# Designing a helical minibinder against a Paludibacterium transporter-binding protein

A tyrosine, the only one in the target's sequence, sits among leucines and alanines on a helical surface bordered by charged side chains. That surface is the binding site considered here, on the phospholipid transport system transporter-binding protein from Paludibacterium. The binder is an 82-residue minibinder. All structures and binding outcomes below are computed, with no affinity measurements behind them.

Target sequence: MQIKLEGRLDMDRCGALARELAGGLKVGEALALDFSGAATSDSAALALILELRRTTQEKGASLTLRHLPRSLATLAALYGIETLIDPITESP

Starting binder: SSNELFRGFYILDLALKVLPDEESKKEIRKIGRKGVEKMLKLAEKGESSEEANHKVLIKALKKIIKFAAKKSPKFKKLLKSQ

Predicted complex (target, then binder):
């Protein structure tokens, strides 16, 4: 299953999306987030990624991040948590 | 739960606005990395779980928020209005 993220990813949108995807996620399912249409440089998207990382691990599912913005990768490094993100980030 | 994670990151965004100096950023990064190191130690001991890892992450966020509140009275006041 691939979810393309469109527009601004604020806290309200990311919170709602986290709940929706967690509720719909099947055991062993592959989930991919495509950021190519997203306009974000804040922590809301990081919170979304980390919450989905947790819920996919709980269900034995997998998470892949496609077209992760450099600004978001930089923010993860600033917080010292890039090693939680980098392994699930798809190479260009 | 997930609300705690999102609120934590929202508050971190506020903290970065009042602590733009490089030394504060280095300390924040150090706290985050210690959280990741704890997760790795849990895995080495066979104690890793989504629940245990979530608790470690939340603790790291709370430590960063505490650090920022200690460094900035302005930020501490902003926390009370949240």
């Amino acid at each position: 299953m691939q979810i393309k993220l469109e527009g601004r990813l604020d806290m309200d949108r990311c919170g709602a999306l986290a709940r929706e995807l967690a509720g719909g996620l099947k055991v062993g399912e592959a989930l991919a987030l495509d950021f190519s249409g997203a306009a974000t440089s804040d922590s809301a998207a990081l919170a979304l990624i980390l919450e989905l990382r947790r819920t996919t691990q709980e269900k034995g599912a997998s998470l892949t991040l496609r077209h992760l913005p450099r600004s978001l990768a930089t923010l993860a490094a600033l917080y010292g948590i890039e090693t939680l993100i980098d392994p699930i980030t798809e190479s260009p | 739960s997930s609300n705690e994670l999102f609120r934590g990151f929202y508050i971190l965004d506020l903290a970065l606005k009042v602590l733009p100096d490089e030394e504060s950023k280095k300390e924040i990064r150090k706290i985050g990395r210690k959280g990741v190191e704890k997760m790795l130690k849990l895995a080495e001991k066979g104690e890793s779980s989504e629940e245990a890892n979530h608790k470690v992450l939340i603790k790291a966020l709370k430590k960063i928020i505490k650090f920022a509140a200690k460094k900035s009275p302005k930020f501490k006041k902003l926390l009370k209005s949240q």

The tyrosine is target Y79. At the start, the binder's first helix lays L5, F6 and F9 against the hydrophobic surface around target A47, while L12 and L16 meet Y79. Its second helix runs past target residues 77 to 84, and its third reaches target L50, R54 and E58.

Each step makes one substitution in the binder and compares the result with the working design, the best so far.

## Step 1: R29F

Predicted affinity falls sharply with R29F. In helix 2, the arginine hydrogen-bonds to the backbone of target A77 and rests against L78. Phenylalanine cannot donate that bond, and the model finds no reliable placement for the variant. The starting binder remains the working design.

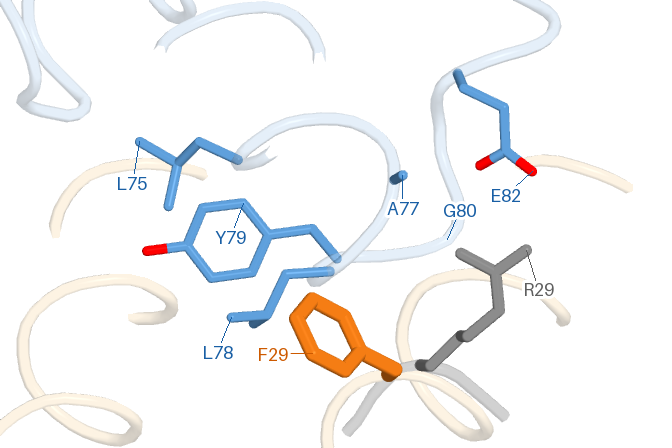
R29F overlaid on the earlier pose near target A77 and L78, with the old side chain gray, the new one orange and target residues blue. Each close-up shows one of several predicted models, with close polar atoms joined by dashes; the discussion ignores those that don't recur across predictions.

## Step 2: R29W

R29W makes the binder much less likely to bind, by the model, and is discarded. The docking is again uncertain. Tryptophan has a hydrogen-bond donor, but on a rigid ring, so both results suggest that reaching the target's backbone takes something long and flexible like arginine.

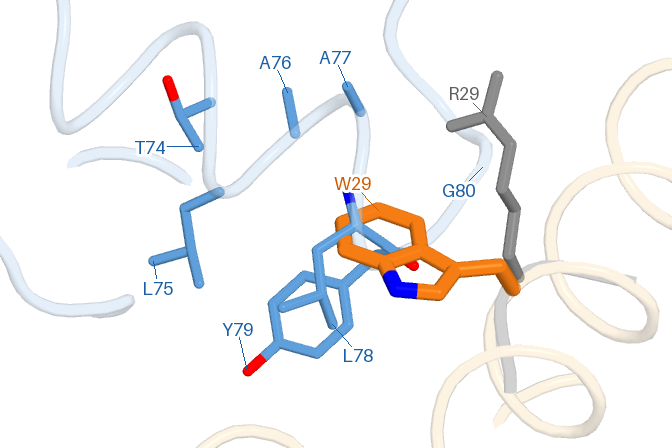
R29W overlaid on the earlier pose near target A77, L78 and Y79.

## Step 3: I58A

I58A is predicted to be very harmful and is dropped. Neither side chain at this helix 3 position steadily touches the target, although binder L5 loses its contact with target E51. The isoleucine may support the binder's own fold, which alanine would leave underpacked.

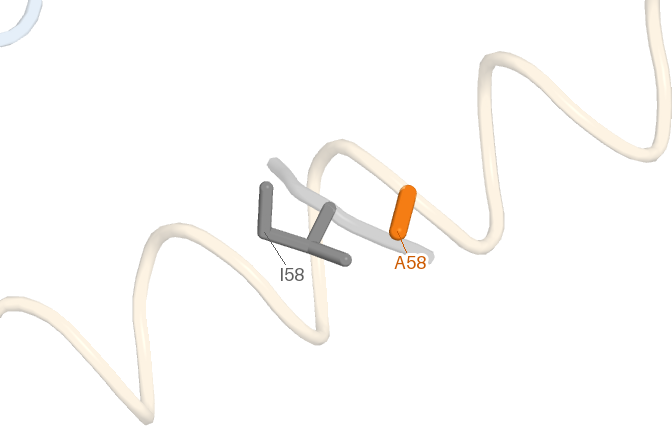
I58A, with no target residue close enough to draw.

## Step 4: D13Y

D13Y is predicted to impair binding severely, so the aspartate stays. From helix 1 it hydrogen-bonds to target S43, despite lying near the like-charged D42. Tyrosine removes that charge conflict but yields no trustworthy complex, perhaps because the ring is too bulky here.

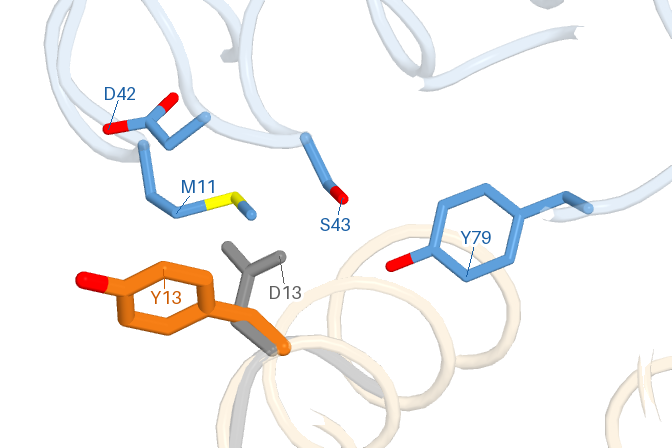
D13Y overlaid on the earlier pose near target D42, S43 and Y79.

## Step 5: L5R

With L5R, predicted affinity drops steeply, and leucine is retained. It lies against target L50 and E51. Arginine could in principle pair with E51, but the model cannot settle on a pose. Putting a charge beside the hydrophobic L50 is a plausible cost.

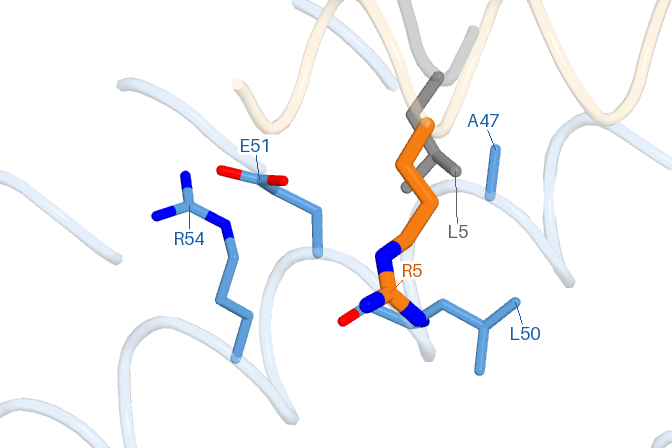
L5R overlaid on the earlier pose near target L50 and E51.

## Step 6: F6I

F6I is predicted to be harmful and is not kept. The helix 1 phenylalanine covers target M11, C14, G15, A18, A47 and L48, whereas isoleucine reaches only M11 and A47. Binder R29 gains a contact with target G80, but the smaller, branched side chain seems a poorer match for this broad patch.

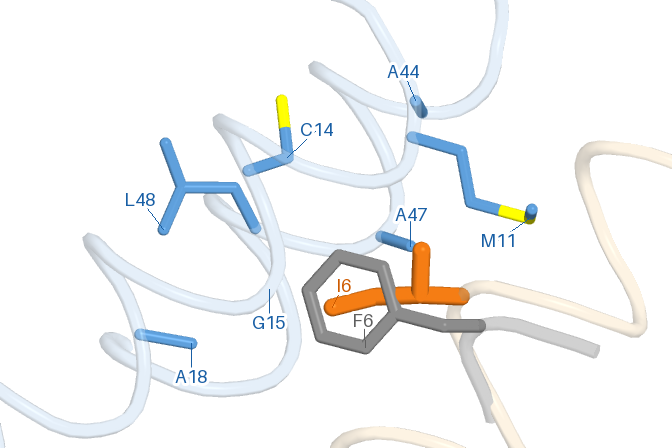
F6I beside target M11, C14, G15, A18, A47 and L48.

## Step 7: E50D

Predicted affinity rises with E50D, which becomes the working design. In helix 3, the glutamate forms a salt bridge with target R54. The shorter aspartate gives this up, touches target Q57 and hydrogen-bonds to the backbone of E58, whose like charge remains close. Binder R33 also gains a backbone-to-backbone hydrogen bond with target G80. These backbone bonds may be worth more than the lost ion pair.

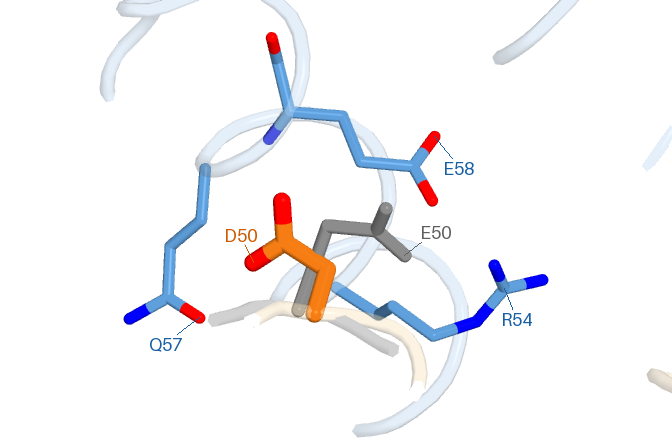
E50D beside target R54, Q57 and E58.

## Step 8: F6L

By the model, F6L leaves the binder far less likely to bind, and it is set aside. Leucine keeps target M11, C14 and A47 and adds A44, but misses G15, A18 and L48. Both backbone bonds from step 7 disappear, as does binder L57's contact with target L50. The ring's shape may help seat the whole binder.

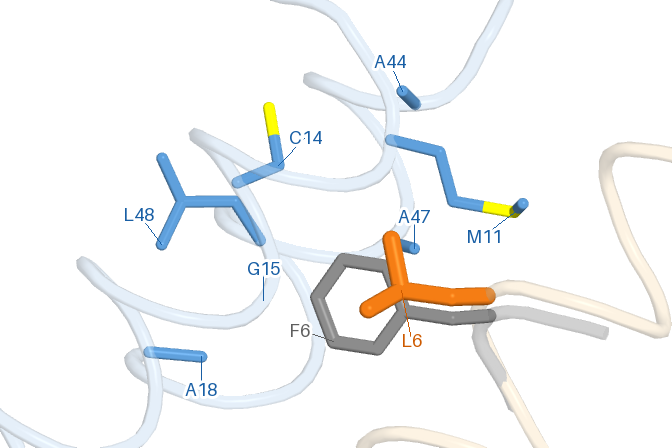
F6L beside target M11, C14, A44 and A47.

## Step 9: G32A

G32A is predicted to impair binding greatly, so glycine remains. This helix 2 residue just grazes target Y79, G80 and I81. With alanine the binder shifts and those contacts fade, while binder Y10 leaves target M11 and binder D13 loses its hydrogen bond to target S43. There may be no room for even a methyl group.

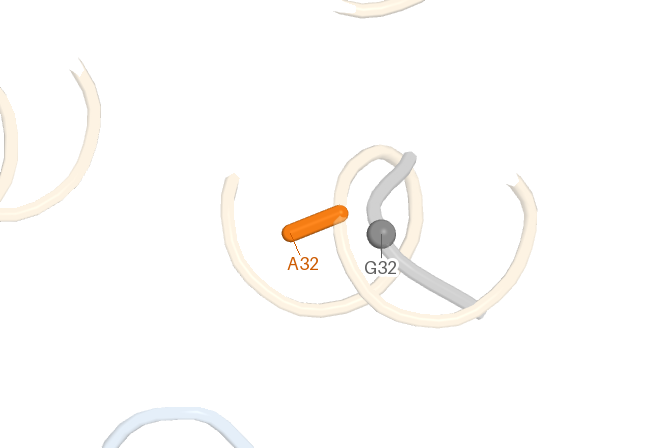
G32A, with the old binder overlaid on the new pose and no target residue close enough to draw.

## Step 10: L16M

L16M lowers predicted affinity and is not adopted. Both side chains reach from helix 1 to target L78 and Y79. Elsewhere, binder D50 gains contact with target R54, and binder L5 loses target L50. The contacts do not clearly explain the decline, though methionine's greater flexibility could contribute.

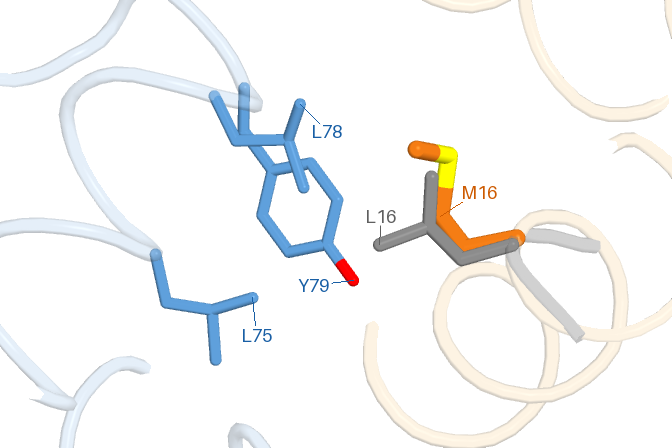
L16M beside target L78 and Y79.

## Step 11: I28V

The model rates I28V as much less likely to bind, and isoleucine stays. It presses on target Y79 from helix 2. Valine is only a carbon smaller, yet the complex becomes uncertain, suggesting that packing around the tyrosine or within the binder needs the full side chain.

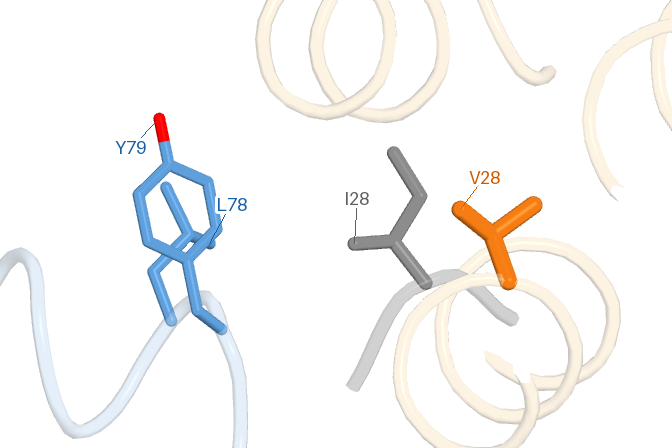
I28V beside target L78 and Y79.

## Step 12: L5F

L5F brings a large fall in predicted affinity and is dropped. The ring keeps target L50 but trades E51 for A47. Binder L57 moves from target L50 to L84, and binder R33 loses its backbone bond to target G80. Together with L5R, this suggests that position 5 needs a hydrophobic side chain of moderate size.

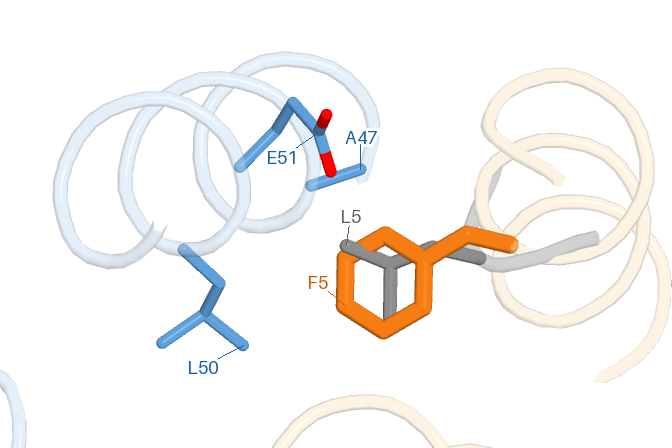
L5F beside target A47, L50 and E51.

## Step 13: F6I

F6I, now made alongside D50, is predicted to be strongly harmful and is discarded. Isoleucine touches target M11, C14, A44 and A47, but lacks the ring's reach to G15, A18 and L48. Binder D50 forms a salt bridge with target R54, while both backbone bonds from step 7 are lost, much as with F6L.

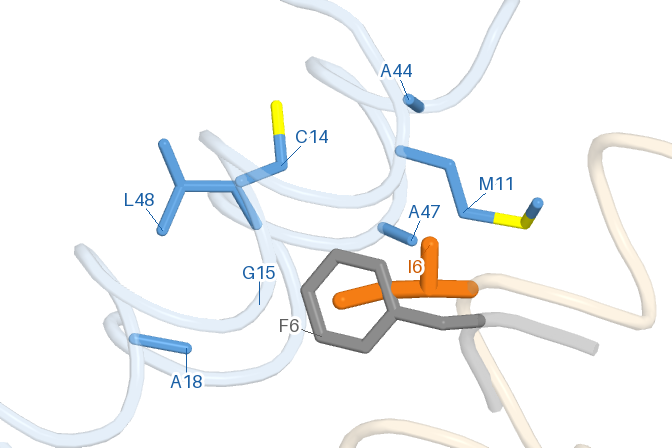
F6I beside target M11, C14, A44 and A47.

## Step 14: H54D

Predicted affinity falls a long way with H54D, so histidine is retained. In helix 3 it leans on target R54. Aspartate forms a salt bridge with that arginine, as does binder D50, but binder L5 comes away from target L50 and E51. The ion pairs apparently fail to repay the lost packing.

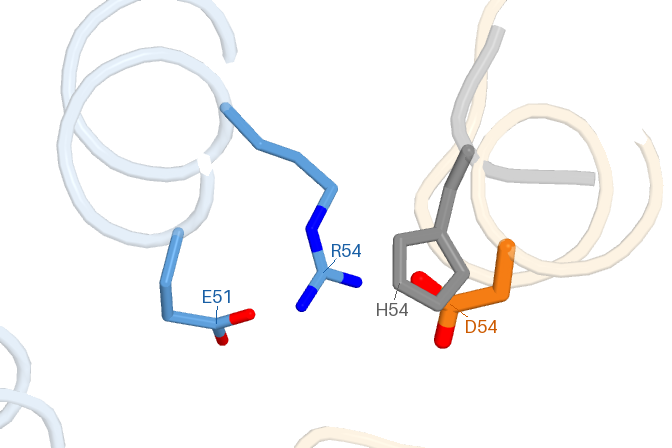
H54D beside target E51 and R54.

## Step 15: R33Y

R33Y is predicted to impair binding markedly and is not kept. The helix 2 arginine forms a salt bridge with target E82 and lies against G80, bonded backbone to backbone. Tyrosine loses these interactions and only brushes target Y79 and G80. This edge of the site appears to suit a flexible, positive side chain.

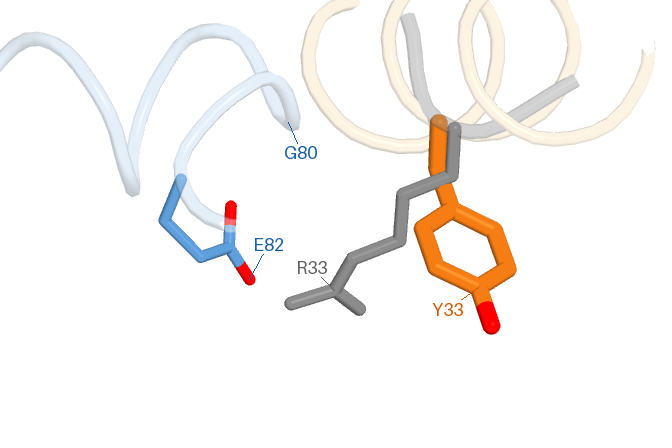
R33Y beside target G80 and E82.

## Step 16: F6Y

F6Y makes binding far less likely, by the model, and phenylalanine stays. Tyrosine preserves most of the ring's contacts, losing target A18 and adding a hydrogen bond to E51. However, binder S2 loses its contact with target E51, and binder L5 loses both E51 and L50. Accommodating the hydroxyl may displace the start of helix 1.

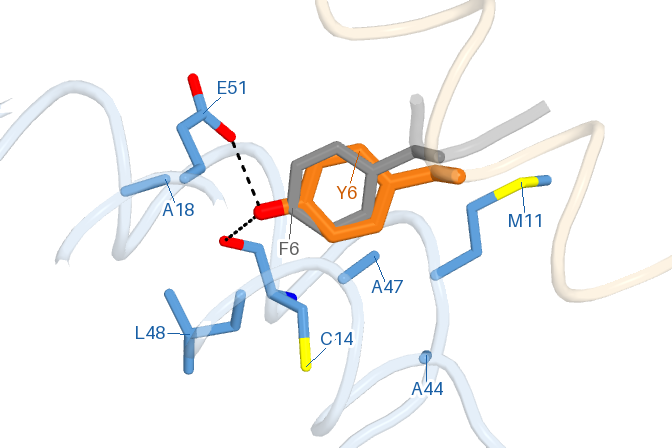
F6Y beside target M11, A47, L48 and E51.

## Step 17: G8L

G8L is predicted to improve binding and joins E50D in the working design. Neither residue at this helix 1 position makes steady contact with the target, but the pose shifts. Binder R29 and R33 gain hydrogen bonds to the backbones of target L78 and G80, respectively, and binder V36 reaches target L50. Binder F9 loses a backbone hydrogen bond to target S43, D13 stops resting on that serine, and Y10 leaves target M11. Leucine favors helices more than glycine does, so it may act by stiffening or repacking the binder.

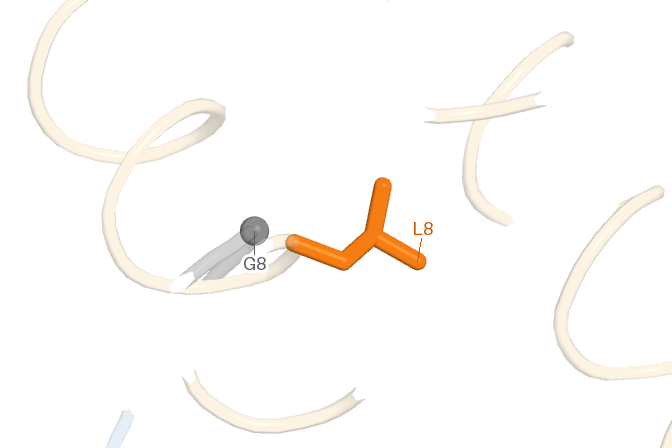
G8L, with no target residue close enough to draw.

## Step 18: L14M

L14M is predicted to be helpful and is carried forward with E50D and G8L. This helix 1 position has no lasting contact with the target before or after, so the interface does not explain the gain. An effect within the binder is possible.

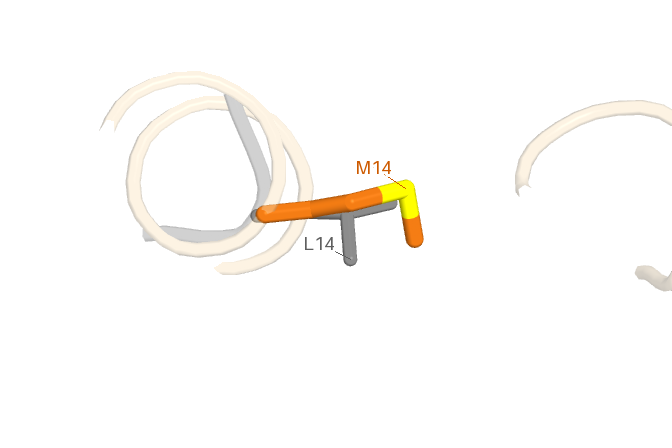
L14M, with the old binder overlaid on the new pose and no target residue close enough to draw.

## Step 19: F9H

Predicted affinity plunges with F9H, and the working design stands. From helix 1, the phenylalanine nestles among target S43, L46, A47, L50, Y79 and I81. With histidine, the model gives no dependable arrangement of the pair. A smaller, polar ring probably suits this largely hydrophobic pocket poorly.

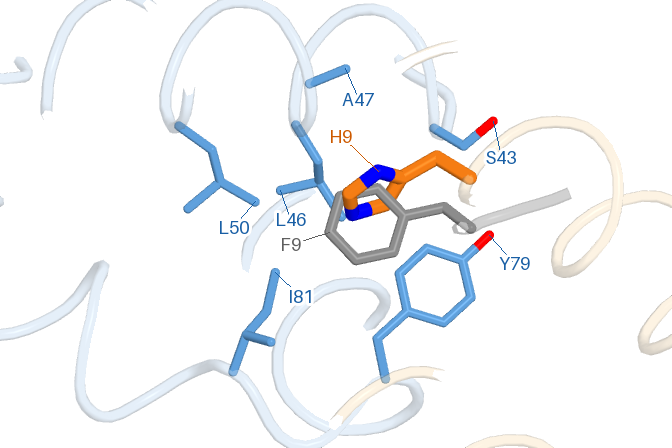
F9H beside target S43, L46, A47, L50, Y79 and I81.

## The final design

The best design carries G8L, L14M and E50D. It is predicted to bind far better than the starting binder, and the model is confident in its interface.

Final binder: SSNELFRLFYILDMALKVLPDEESKKEIRKIGRKGVEKMLKLAEKGESSDEANHKVLIKALKKIIKFAAKKSPKFKKLLKSQ

Binder F9 keeps its pocket, while F6 now rests on target M11 and A44, and binder D13 hydrogen-bonds to target Y79. Binder L40, A43, E44 and S48 cover the edge formed by target R53, R54, Q57 and E58. Helix 3, including D50, no longer makes steady contact.

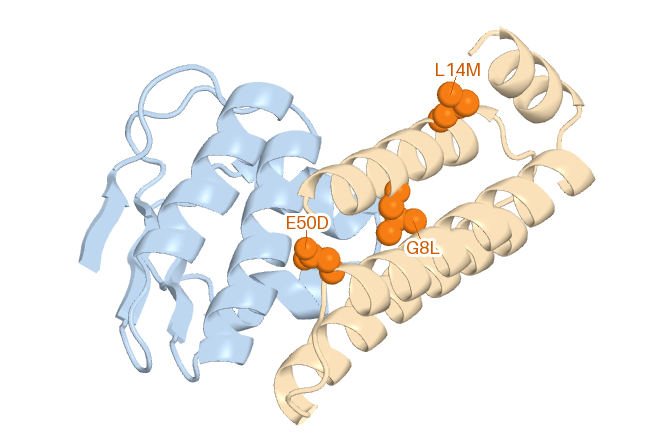
The final complex, with the target pale blue, the binder pale orange and the side chains that differ from the start as orange spheres.

## What this target wants from a binder

The predictions favor a closely fitted hydrophobic center: phenylalanine at binder position 9 between target L50 and Y79, another at position 6 against target M11, and leucine at position 5 against target L50. On the Y79 side, they prefer binder L16 and I28 to similar side chains, and a small, polar D13 to a bulky ring.

At the rim, they favor arginines at binder positions 29 and 33, with hydrogen bonds to the target's backbone around L78 and G80, and glycine at position 32. Residues without direct contacts in the final design matter too, with L8, M14, D50 and I58 each preferred to the alternative tried.

The predictions argue against charge or polarity in the hydrophobic center, aromatic replacements for the arginines, and new salt bridges or hydrogen bonds that come at the expense of packing around target L50.